Editing a nanobody against a SnoaL-like protein

The surface this nanobody covers is a stretch of beta strands and neighbouring loops on a SnoaL-like protein from Gammaproteobacteria, where nonpolar and acidic side chains lie close together. All structures and outcomes here are computed, and none has been checked by experiment.

Target sequence: MPLNKSTIDRFMALFNENRPDVDALMEECYSSQVLFRDPLVERRGRKALARYLKDAYANVIRCEFDYGEPVRGSRQVTIPWTMTLEHRRLARGAPIHVDGITLLQGDTDSIEYHRDYYDAGQLIYENVPLLGSVIRWIRRQAA

Starting nanobody: QVQLQESGGGLVQAGGSLRLSCAASGNSKSIRNGGWYRQAPGKEREFVAAIISGVTTIYADSVKGRFTISRDNAKNTVYLQMNSLKPEDTAVYYCASAIFKYWGQGTQVTVSS

Backbone model:
Amino acid sequence: MPLNKSTIDRFMALFNENRPDVDALMEECYSSQVLFRDPLVERRGRKALARYLKDAYANVIRCEFDYGEPVRGSRQVTIPWTMTLEHRRLARGAPIHVDGITLLQGDTDSIEYHRDYYDAGQLIYENVPLLGSVIRWIRRQAA
Amino acid sequence: QVQLQESGGGLVQAGGSLRLSCAASGNSKSIRNGGWYRQAPGKEREFVAAIISGVTTIYADSVKGRFTISRDNAKNTVYLQMNSLKPEDTAVYYCASAIFKYWGQGTQVTVSS
């Protein structure tokens, strides 16, 4: 019943493309009933998640994850990471480094729950100094 | 070559407090990212709390408002202050560091009702 190693490895590989193949992620990794949550949004189902990811990457110049060692339990997996992000609308395109943790739950080869933990302020406030309104605008662009 | 040593576990009555420490030693690495996981008998290991980039704290929903993670960079140590403890917090608590590539051996926390 726990997510197997090959599913976790495939998830990390597909996300660690310079621009992830969102359709491959939906087909190869996620349940049709997936629940996704991060500090900005919550999305249910492959269609909503795919739309969110495609929108999130629309202004990304470059996005890379340096994954740490996954911790696999019987019911959940946690994957620590550092993201290096270059985004057209943040820090004038300069590299931003964000540390975070992904929690996955699912069955064998199908991710049913995906939750990202990171500080949205680390992403936004540290790199664009004036702006609760910028966070709100970015969430609308990503949604 | 980083070694992590947890301390501060023990037996405490419900409603009590404990402070766990995770000291890093070895070649020159300071704990920049640190975290705590726990595992109760017969249950899977679960995320408890993390401190990321030395300042950003993240908590599992089950401990939010009761537990506080912090770091002392000079002592290369991460702390977990656990208040309002409940019997369901009983577990072995594990420290992790360096984007969770290094793990301690665990410290037992037992909360009696």
């Amino acid at each position: 019943m726990p997510l197997n190693k090959s599913t976790i490895d495939r998830f990390m590989a597909l996300f660690n493309e310079n621009r992830p193949d969102v359709d491959a992620l939906m087909e190869e990794c996620y349940s049709s009933q997936v629940l996704f949550r991060d500090p900005l949004v919550e999305r249910r189902g492959r269609k909503a998640l795919a739309r969110y990811l495609k929108d999130a990457y629309a202004n990304v110049i470059r996005c890379e994850f340096d994954y740490g060692e996954p911790v696999r339990g019987s019911r959940q997996v946690t994957i620590p990471w550092t993201m290096t992000l270059e985004h057209r609308r943040l820090a004038r395109g300069a590299p931003i480094h964000v540390d975070g943790i992904t929690l996955l739950q699912g069955d064998t080869d199908s991710i049913e729950y995906h939750r990202d933990y990171y500080d949205a302020g680390q992403l936004i406030y540290e790199n664009v100094p004036l702006l609760g309104s910028v966070i709100r605008w970015i969430r609308r662009q990503a949604a | 070559q980083v070694q992590l040593q947890e301390s501060g576990g023990g037996l405490v009555q419900a409603g009590g407090s404990l402070r766990l420490s995770c000291a890093a030693s070895g070649n020159s690495k300071s704990i920049r990212n640190g975290g705590w996981y726990r595992q109760a008998p017969g249950k899977e290991r679960e995320f408890v709390a993390a401190i990321i980039s030395g300042v950003t704290t993240i908590y599992a929903d089950s401990v939010k408002g009761r537990f506080t993670i912090s770091r002392d960079n000079a002592k290369n140590t991460v702390y977990l202050q656990m208040n309002s403890l409940k019997p369901e917090d009983t577990a072995v608590y594990y420290c992790a560091s360096a984007i969770f590539k290094y793990w301690g051996q665990g410290t037992q926390v037992t909360v009696s009702s």

Residues are numbered sequentially along each chain, not by an antibody scheme. At the start, CDR1 residues R32 and N33 meet target D99, while CDR2 residues I52 and I58 touch target D99 and Y117, respectively. CDR3 lies across target G68, P80, W81 and I101, and the framework reaches target V71 and T78. Each trial edits the incumbent, the best binder so far, and is compared with it.

Trial 1 combines S53->Y in CDR2 with F100->G in CDR3, and the variant is less likely to bind, by the model. Binder S53 only grazes target D99, whereas F100 rests on target P80 and I101. The variant cannot be placed reliably, so its contacts are unknown. Either the added bulk or the lost ring could be responsible.

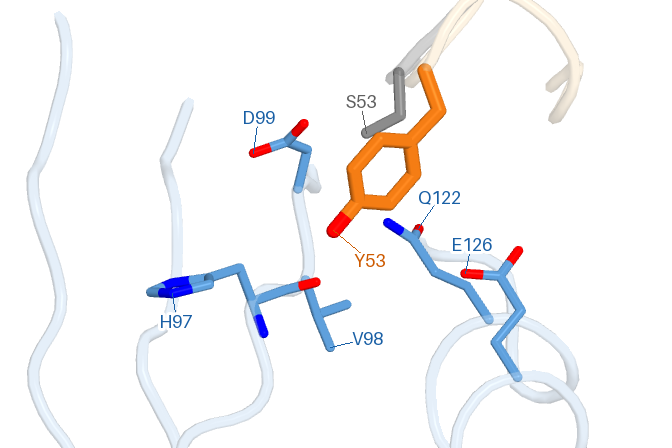
S53->Y near target D99 and Q122, with the variant laid onto the earlier pose, the old side chain gray, the new one orange and target residues blue. These views use one predicted model apiece and draw its polar contacts as dashes; only those that persist from model to model count as bonds in the text.

Trial 2 makes F100->V alone, and the predicted effect is negative. Again no dependable pose emerges. Valine is nonpolar like phenylalanine but shorter and branched near the backbone, so it may cover target P80 and I101 less well. The starting design remains the incumbent.

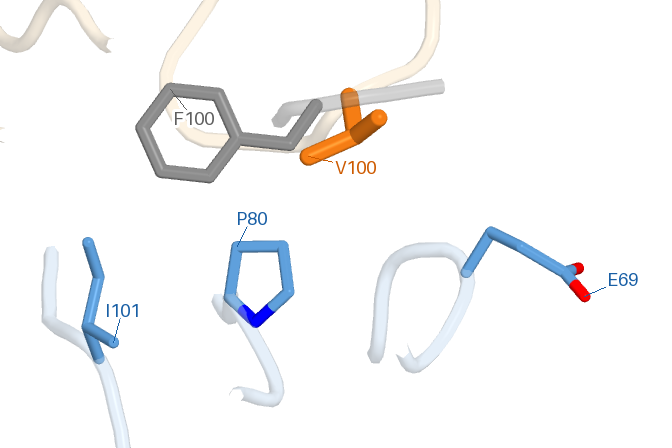
F100->V with target E69, P80 and I101.

Trial 3, N33->I in CDR1, is expected to enhance affinity greatly. The asparagine touches target D99, and the isoleucine reaches target I101 as well. Binder R32 settles against target D99 and binder I52 gains target G100 and Y117, although binder F100 leaves target I101. Replacing an amide with a hydrocarbon probably suits this partly nonpolar patch. The edit is carried forward.

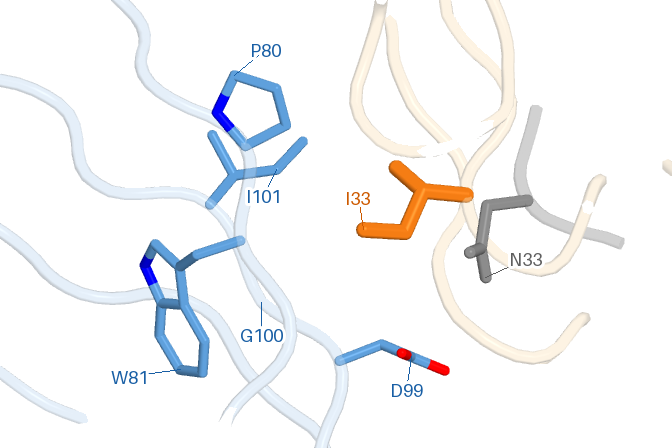
N33->I beside target D99, G100 and I101.

Trial 4 pairs A50->G in CDR2 with K101->P in CDR3, giving a much poorer predicted binder. Binder A50 only brushes target I101, binder K101 has no lasting contact in the incumbent, and the variant's pose is uncertain, so contacts explain little. Glycine loosens a backbone and proline restricts it, and either could disturb the nanobody's own shape.

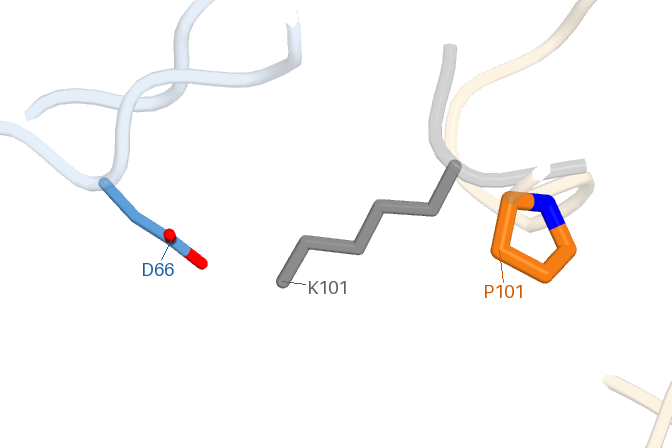
K101->P near target D66, with the variant laid onto the earlier pose.

In trial 5, I99->L in CDR3 is predicted to bind more tightly. The isoleucine lies against target D66, G68, P80 and W81. The leucine gives up D66, keeps the rest, and forms a backbone-to-backbone hydrogen bond with target E69. Moving the branch away from the main chain may let the backbones approach while preserving the nonpolar fit. L99 joins the incumbent.

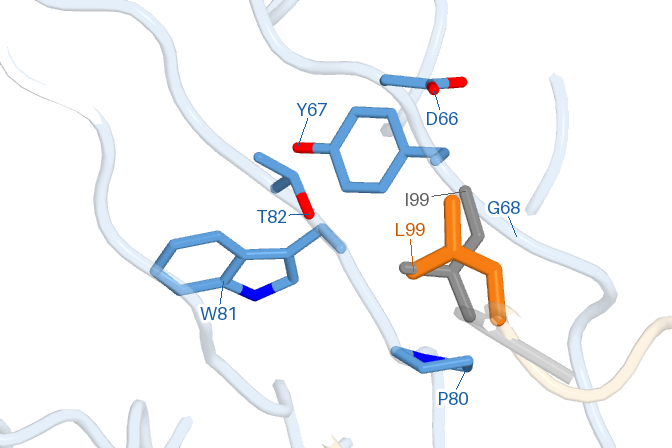
I99->L among target D66, G68, P80 and W81.

Trial 6 tries I33->S, which is expected to reduce affinity sharply. Where isoleucine covers target D99 and I101, serine scarcely reaches D99. Binder R32 also loses its hold on target D99, salt bridge included. Together with trial 3, this suggests that nonpolar bulk at position 33 supports the surrounding interface.

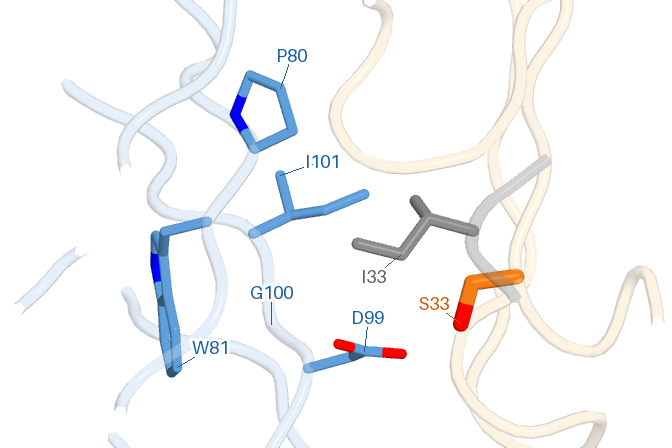
I33->S beside target D99 and I101.

With L99->D in trial 7, the design is far less likely to bind, by the model. The backbone bond to target E69 survives, but the leucine's contacts with target G68, P80 and W81 vanish. The pose shifts, binder E44 bonds to the backbone of target S74, and binder I33 leaves target D99 and I101. A carboxylate is probably costly on a nonpolar patch with acidic neighbours.

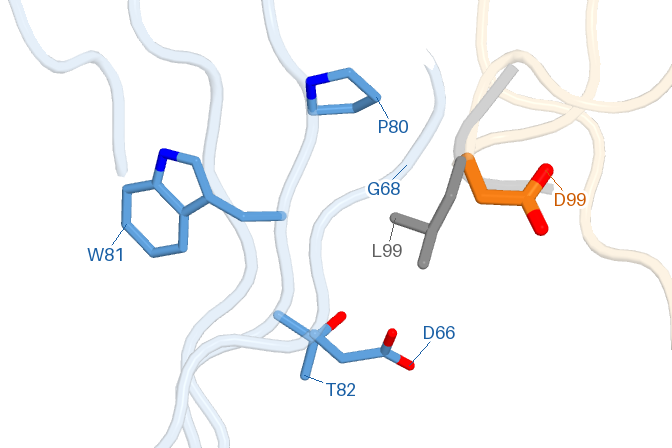
L99->D with target D66, G68, P80 and W81.

Trial 8 changes two CDR1 residues, R32->F and I33->G, and the predicted effect is strongly negative. The phenylalanine still touches target D99 but cannot form arginine's salt bridge, and the glycine keeps none of isoleucine's contacts. The result agrees with a need for bulk at position 33, though the edits cannot be separated.

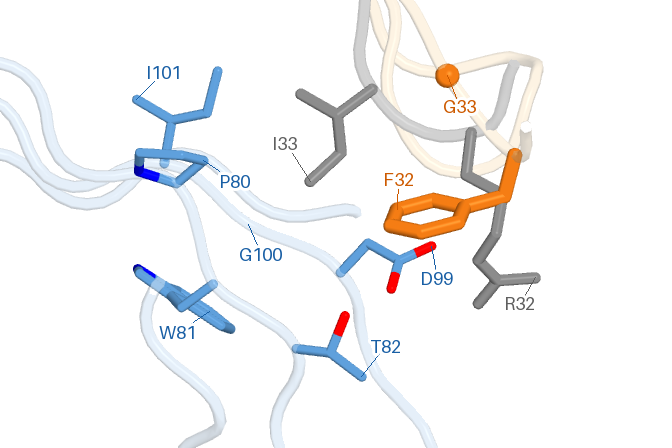
R32->F and I33->G near target D99 and I101.

Trial 9 brings I58->V in CDR2 together with F100->N, and the result is a better predicted binder. The valine keeps target Y117 but lets go of target I101. Like the phenylalanine, the asparagine touches target P80, and it also lies against target E69 and hydrogen-bonds to its backbone. Binder R45 gains target V71, while binder I33 loses its contacts with target D99 and I101. The new hydrogen bond is a plausible benefit, but neither edit is tested alone. Both are carried forward.

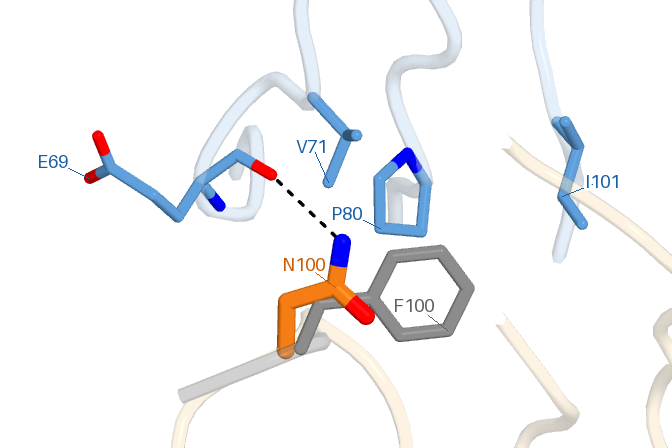
F100->N with target E69, V71 and P80.

Trial 10, S53->N with L99->Y, is predicted to bind much more weakly. In the incumbent, binder S53 hydrogen-bonds to target D99, and the asparagine bonds to target Q122 instead. The tyrosine retains leucine's contacts and adds a hydrogen bond to target T82. Extra contacts need not mean a better fit: the ring may be too large, or the lost D99 bond may matter.

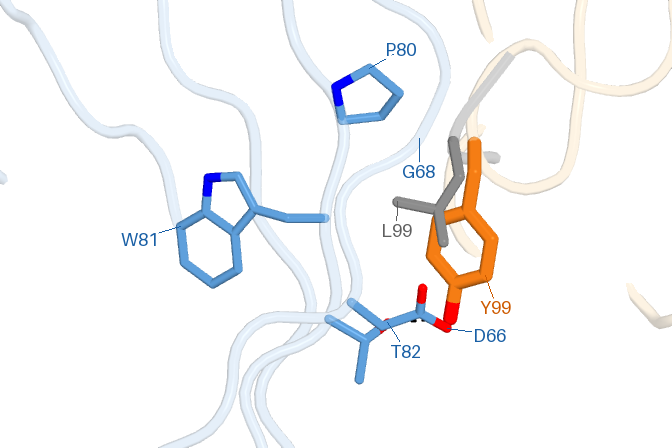
L99->Y near target P80, W81 and T82, with the old binder laid onto the new pose.

In trial 11, V58->F is expected to reduce affinity greatly. The ring extends from target Y117 to Y118, and binder T56 gains a hydrogen bond to target D119, but binder I52 loses target Y117. A large side chain here may displace its neighbour and unsettle the seating of CDR2.

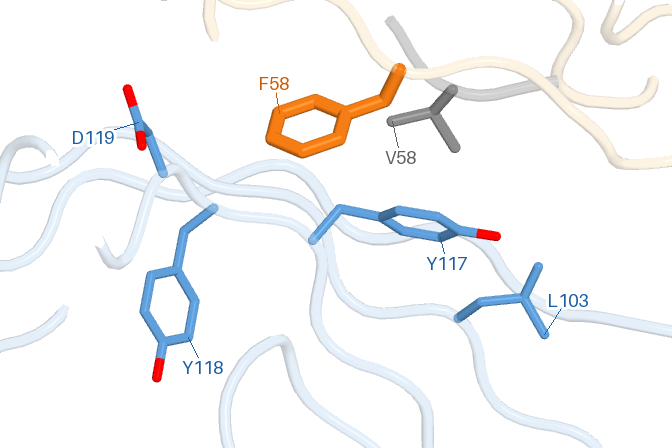
V58->F beside target Y117 and Y118.

Trial 12 joins T56->W in CDR2 with N100->L, and the variant is a far poorer predicted binder. Threonine hardly meets target D119, whereas tryptophan leans on it and forms a hydrogen bond. The leucine keeps target P80 but has no amide to bond with target E69. Binder L99 loses its backbone bond to that residue too, and framework residues E44 and R45 release target G73 and V71. These losses may outweigh the gain, though the tryptophan could itself be harmful.

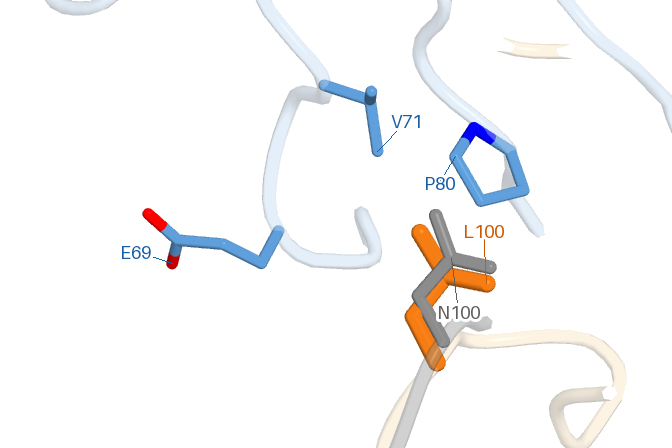
N100->L with target E69, V71 and P80.

Trial 13 makes V55->R in CDR2, and predicted affinity is essentially unchanged. The valine only skims target D119, while the arginine forms a salt bridge with it. Charge pairs near the edge of an interface often gain little over contact with water, which may be the case here. The incumbent keeps V55.

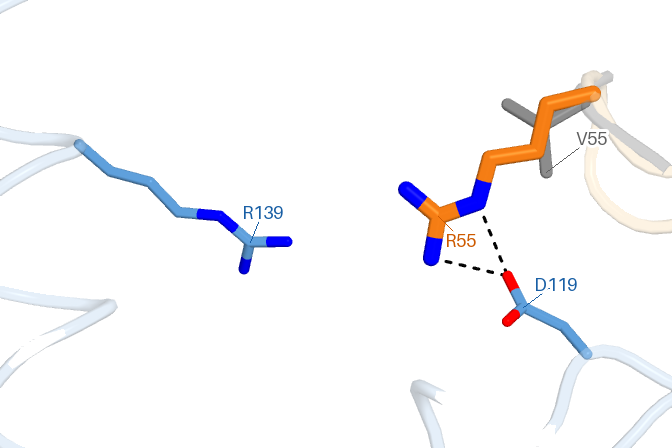
V55->R near target D119 and R139.

Trial 14 introduces I52->K and T56->E, leaving the design much less likely to bind, by the model. Binder I52 spans target D99, G100, I101 and Y117, and binder T56 sits near target D119. No trustworthy pose is found for the variant. Lysine may bring charge into a nonpolar contact, and glutamate may repel the target's aspartate.

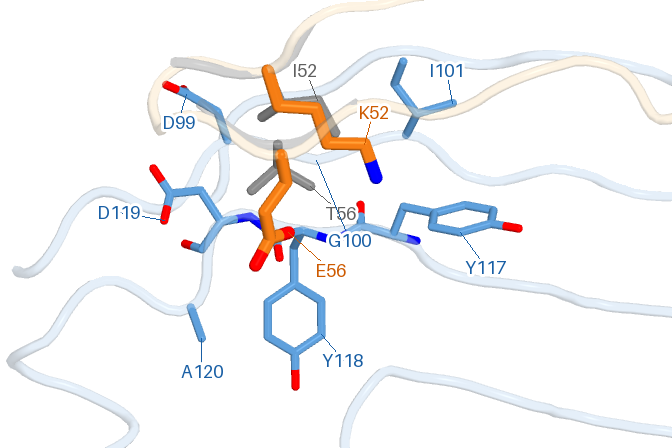
I52->K and T56->E near target I101, Y117 and D119, with the variant laid onto the earlier pose.

For T56->I in trial 15, the predicted effect is neutral. Isoleucine turns threonine's glancing touch into contact with target Y117 and D119, and binder I33 regains target D99 and I101. The contacts do not explain why no benefit follows, and the edit is not kept.

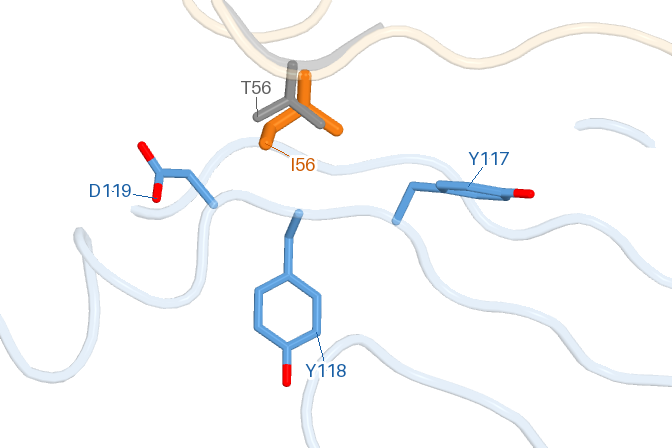
T56->I beside target Y117 and D119.

Trial 16 combines V55->L with N100->Q and is predicted to bind more weakly. The leucine loses valine's faint contact with target D119. The glutamine reproduces asparagine's contacts with target E69 and P80, hydrogen bond included. Yet, as in trial 12, binder L99 loses its backbone bond and binder E44 and R45 leave the target. The longer amide may hold CDR3 slightly out of place, although it is not tested alone.

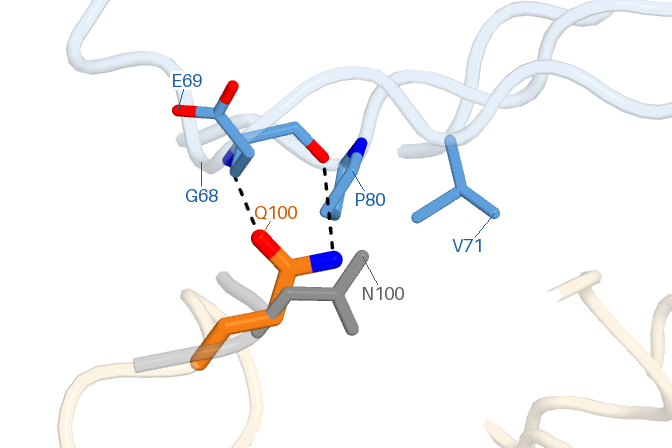
N100->Q with target G68, E69 and P80.

Trial 17, I52->L, is about as likely to bind as the incumbent, by the model. Leucine keeps target G100, I101 and Y117 but drops target D99, and the backbone of binder G54, V55 and T56 forms hydrogen bonds to target D119. Either aliphatic side chain seems to serve, and I52 stays.

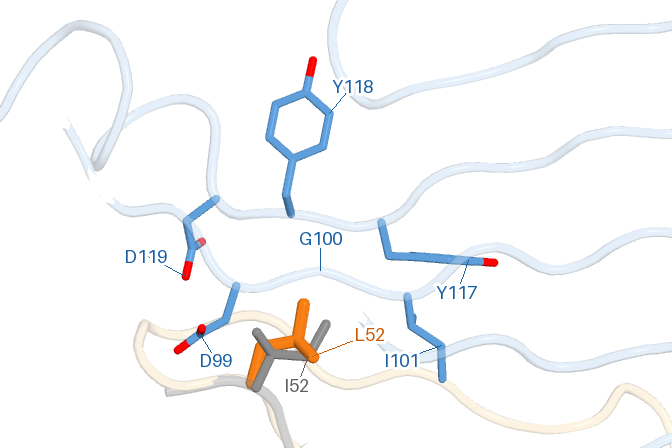
I52->L among target D99, G100, I101 and Y117.

Trial 18 pairs R32->S with S53->N and leaves expected affinity about the same. The salt bridge from binder R32 and the hydrogen bond from binder S53, both to target D99, disappear. The asparagine only grazes target D119 and Q122, and binder K64 comes near the like-charged target R115. The bonds to D99 thus appear dispensable in this design, which points toward the tyrosine as the likelier problem in trial 10. The incumbent stands.

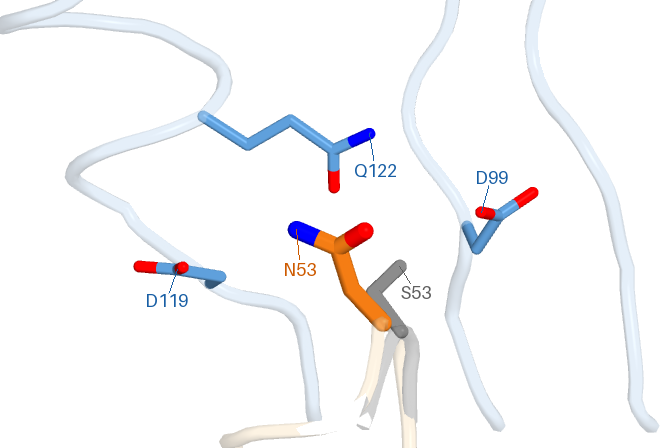
S53->N near target D99, D119 and Q122.

The best design overall is the one from trial 9, carrying N33->I, I58->V, I99->L and F100->N. It is predicted to bind far more tightly than the starting nanobody, and its interface is modelled with confidence.

Final nanobody: QVQLQESGGGLVQAGGSLRLSCAASGNSKSIRIGGWYRQAPGKEREFVAAIISGVTTVYADSVKGRFTISRDNAKNTVYLQMNSLKPEDTAVYYCASALNKYWGQGTQVTVSS

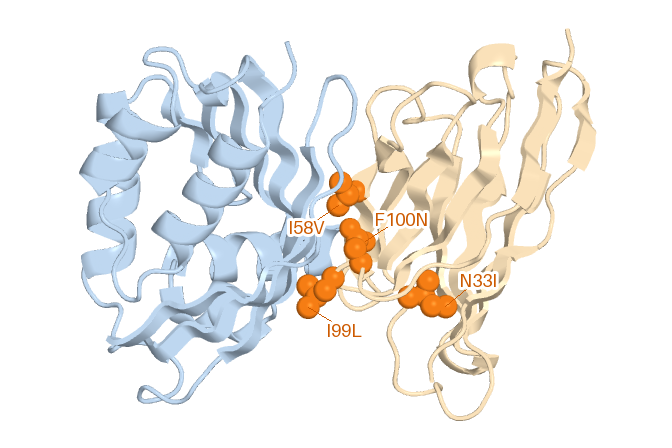
The whole final complex, with the target pale blue, the binder pale orange and side chains that differ from the start as orange spheres.

For this target, the predictions favor a CDR3 that combines nonpolar fit with backbone hydrogen bonds. Leucine at binder position 99 covers target G68, P80 and W81 and pairs with the backbone of target E69. Asparagine at position 100 bonds to that same backbone, though its advantage appears only alongside I58->V. In CDR2, the predictions favor isoleucine or leucine at position 52, against target G100, I101 and Y117, and a compact aliphatic residue at position 58, against target Y117. In CDR1 they favor isoleucine at position 33, even though its direct contacts do not persist in the final model. The framework completes the interface, with Y37, R45 and W103 on target V71, E44 on target G73 and F47 on target T78.

The predictions argue against serine at binder position 33, aspartate at 99 and phenylalanine at 58. On the weaker evidence of paired edits, they also discourage glycine at 33, tyrosine at 99, charge at 52 and replacing N100. Added contacts with target D119 bring no predicted gain, and the polar bonds to target D99 appear to be optional.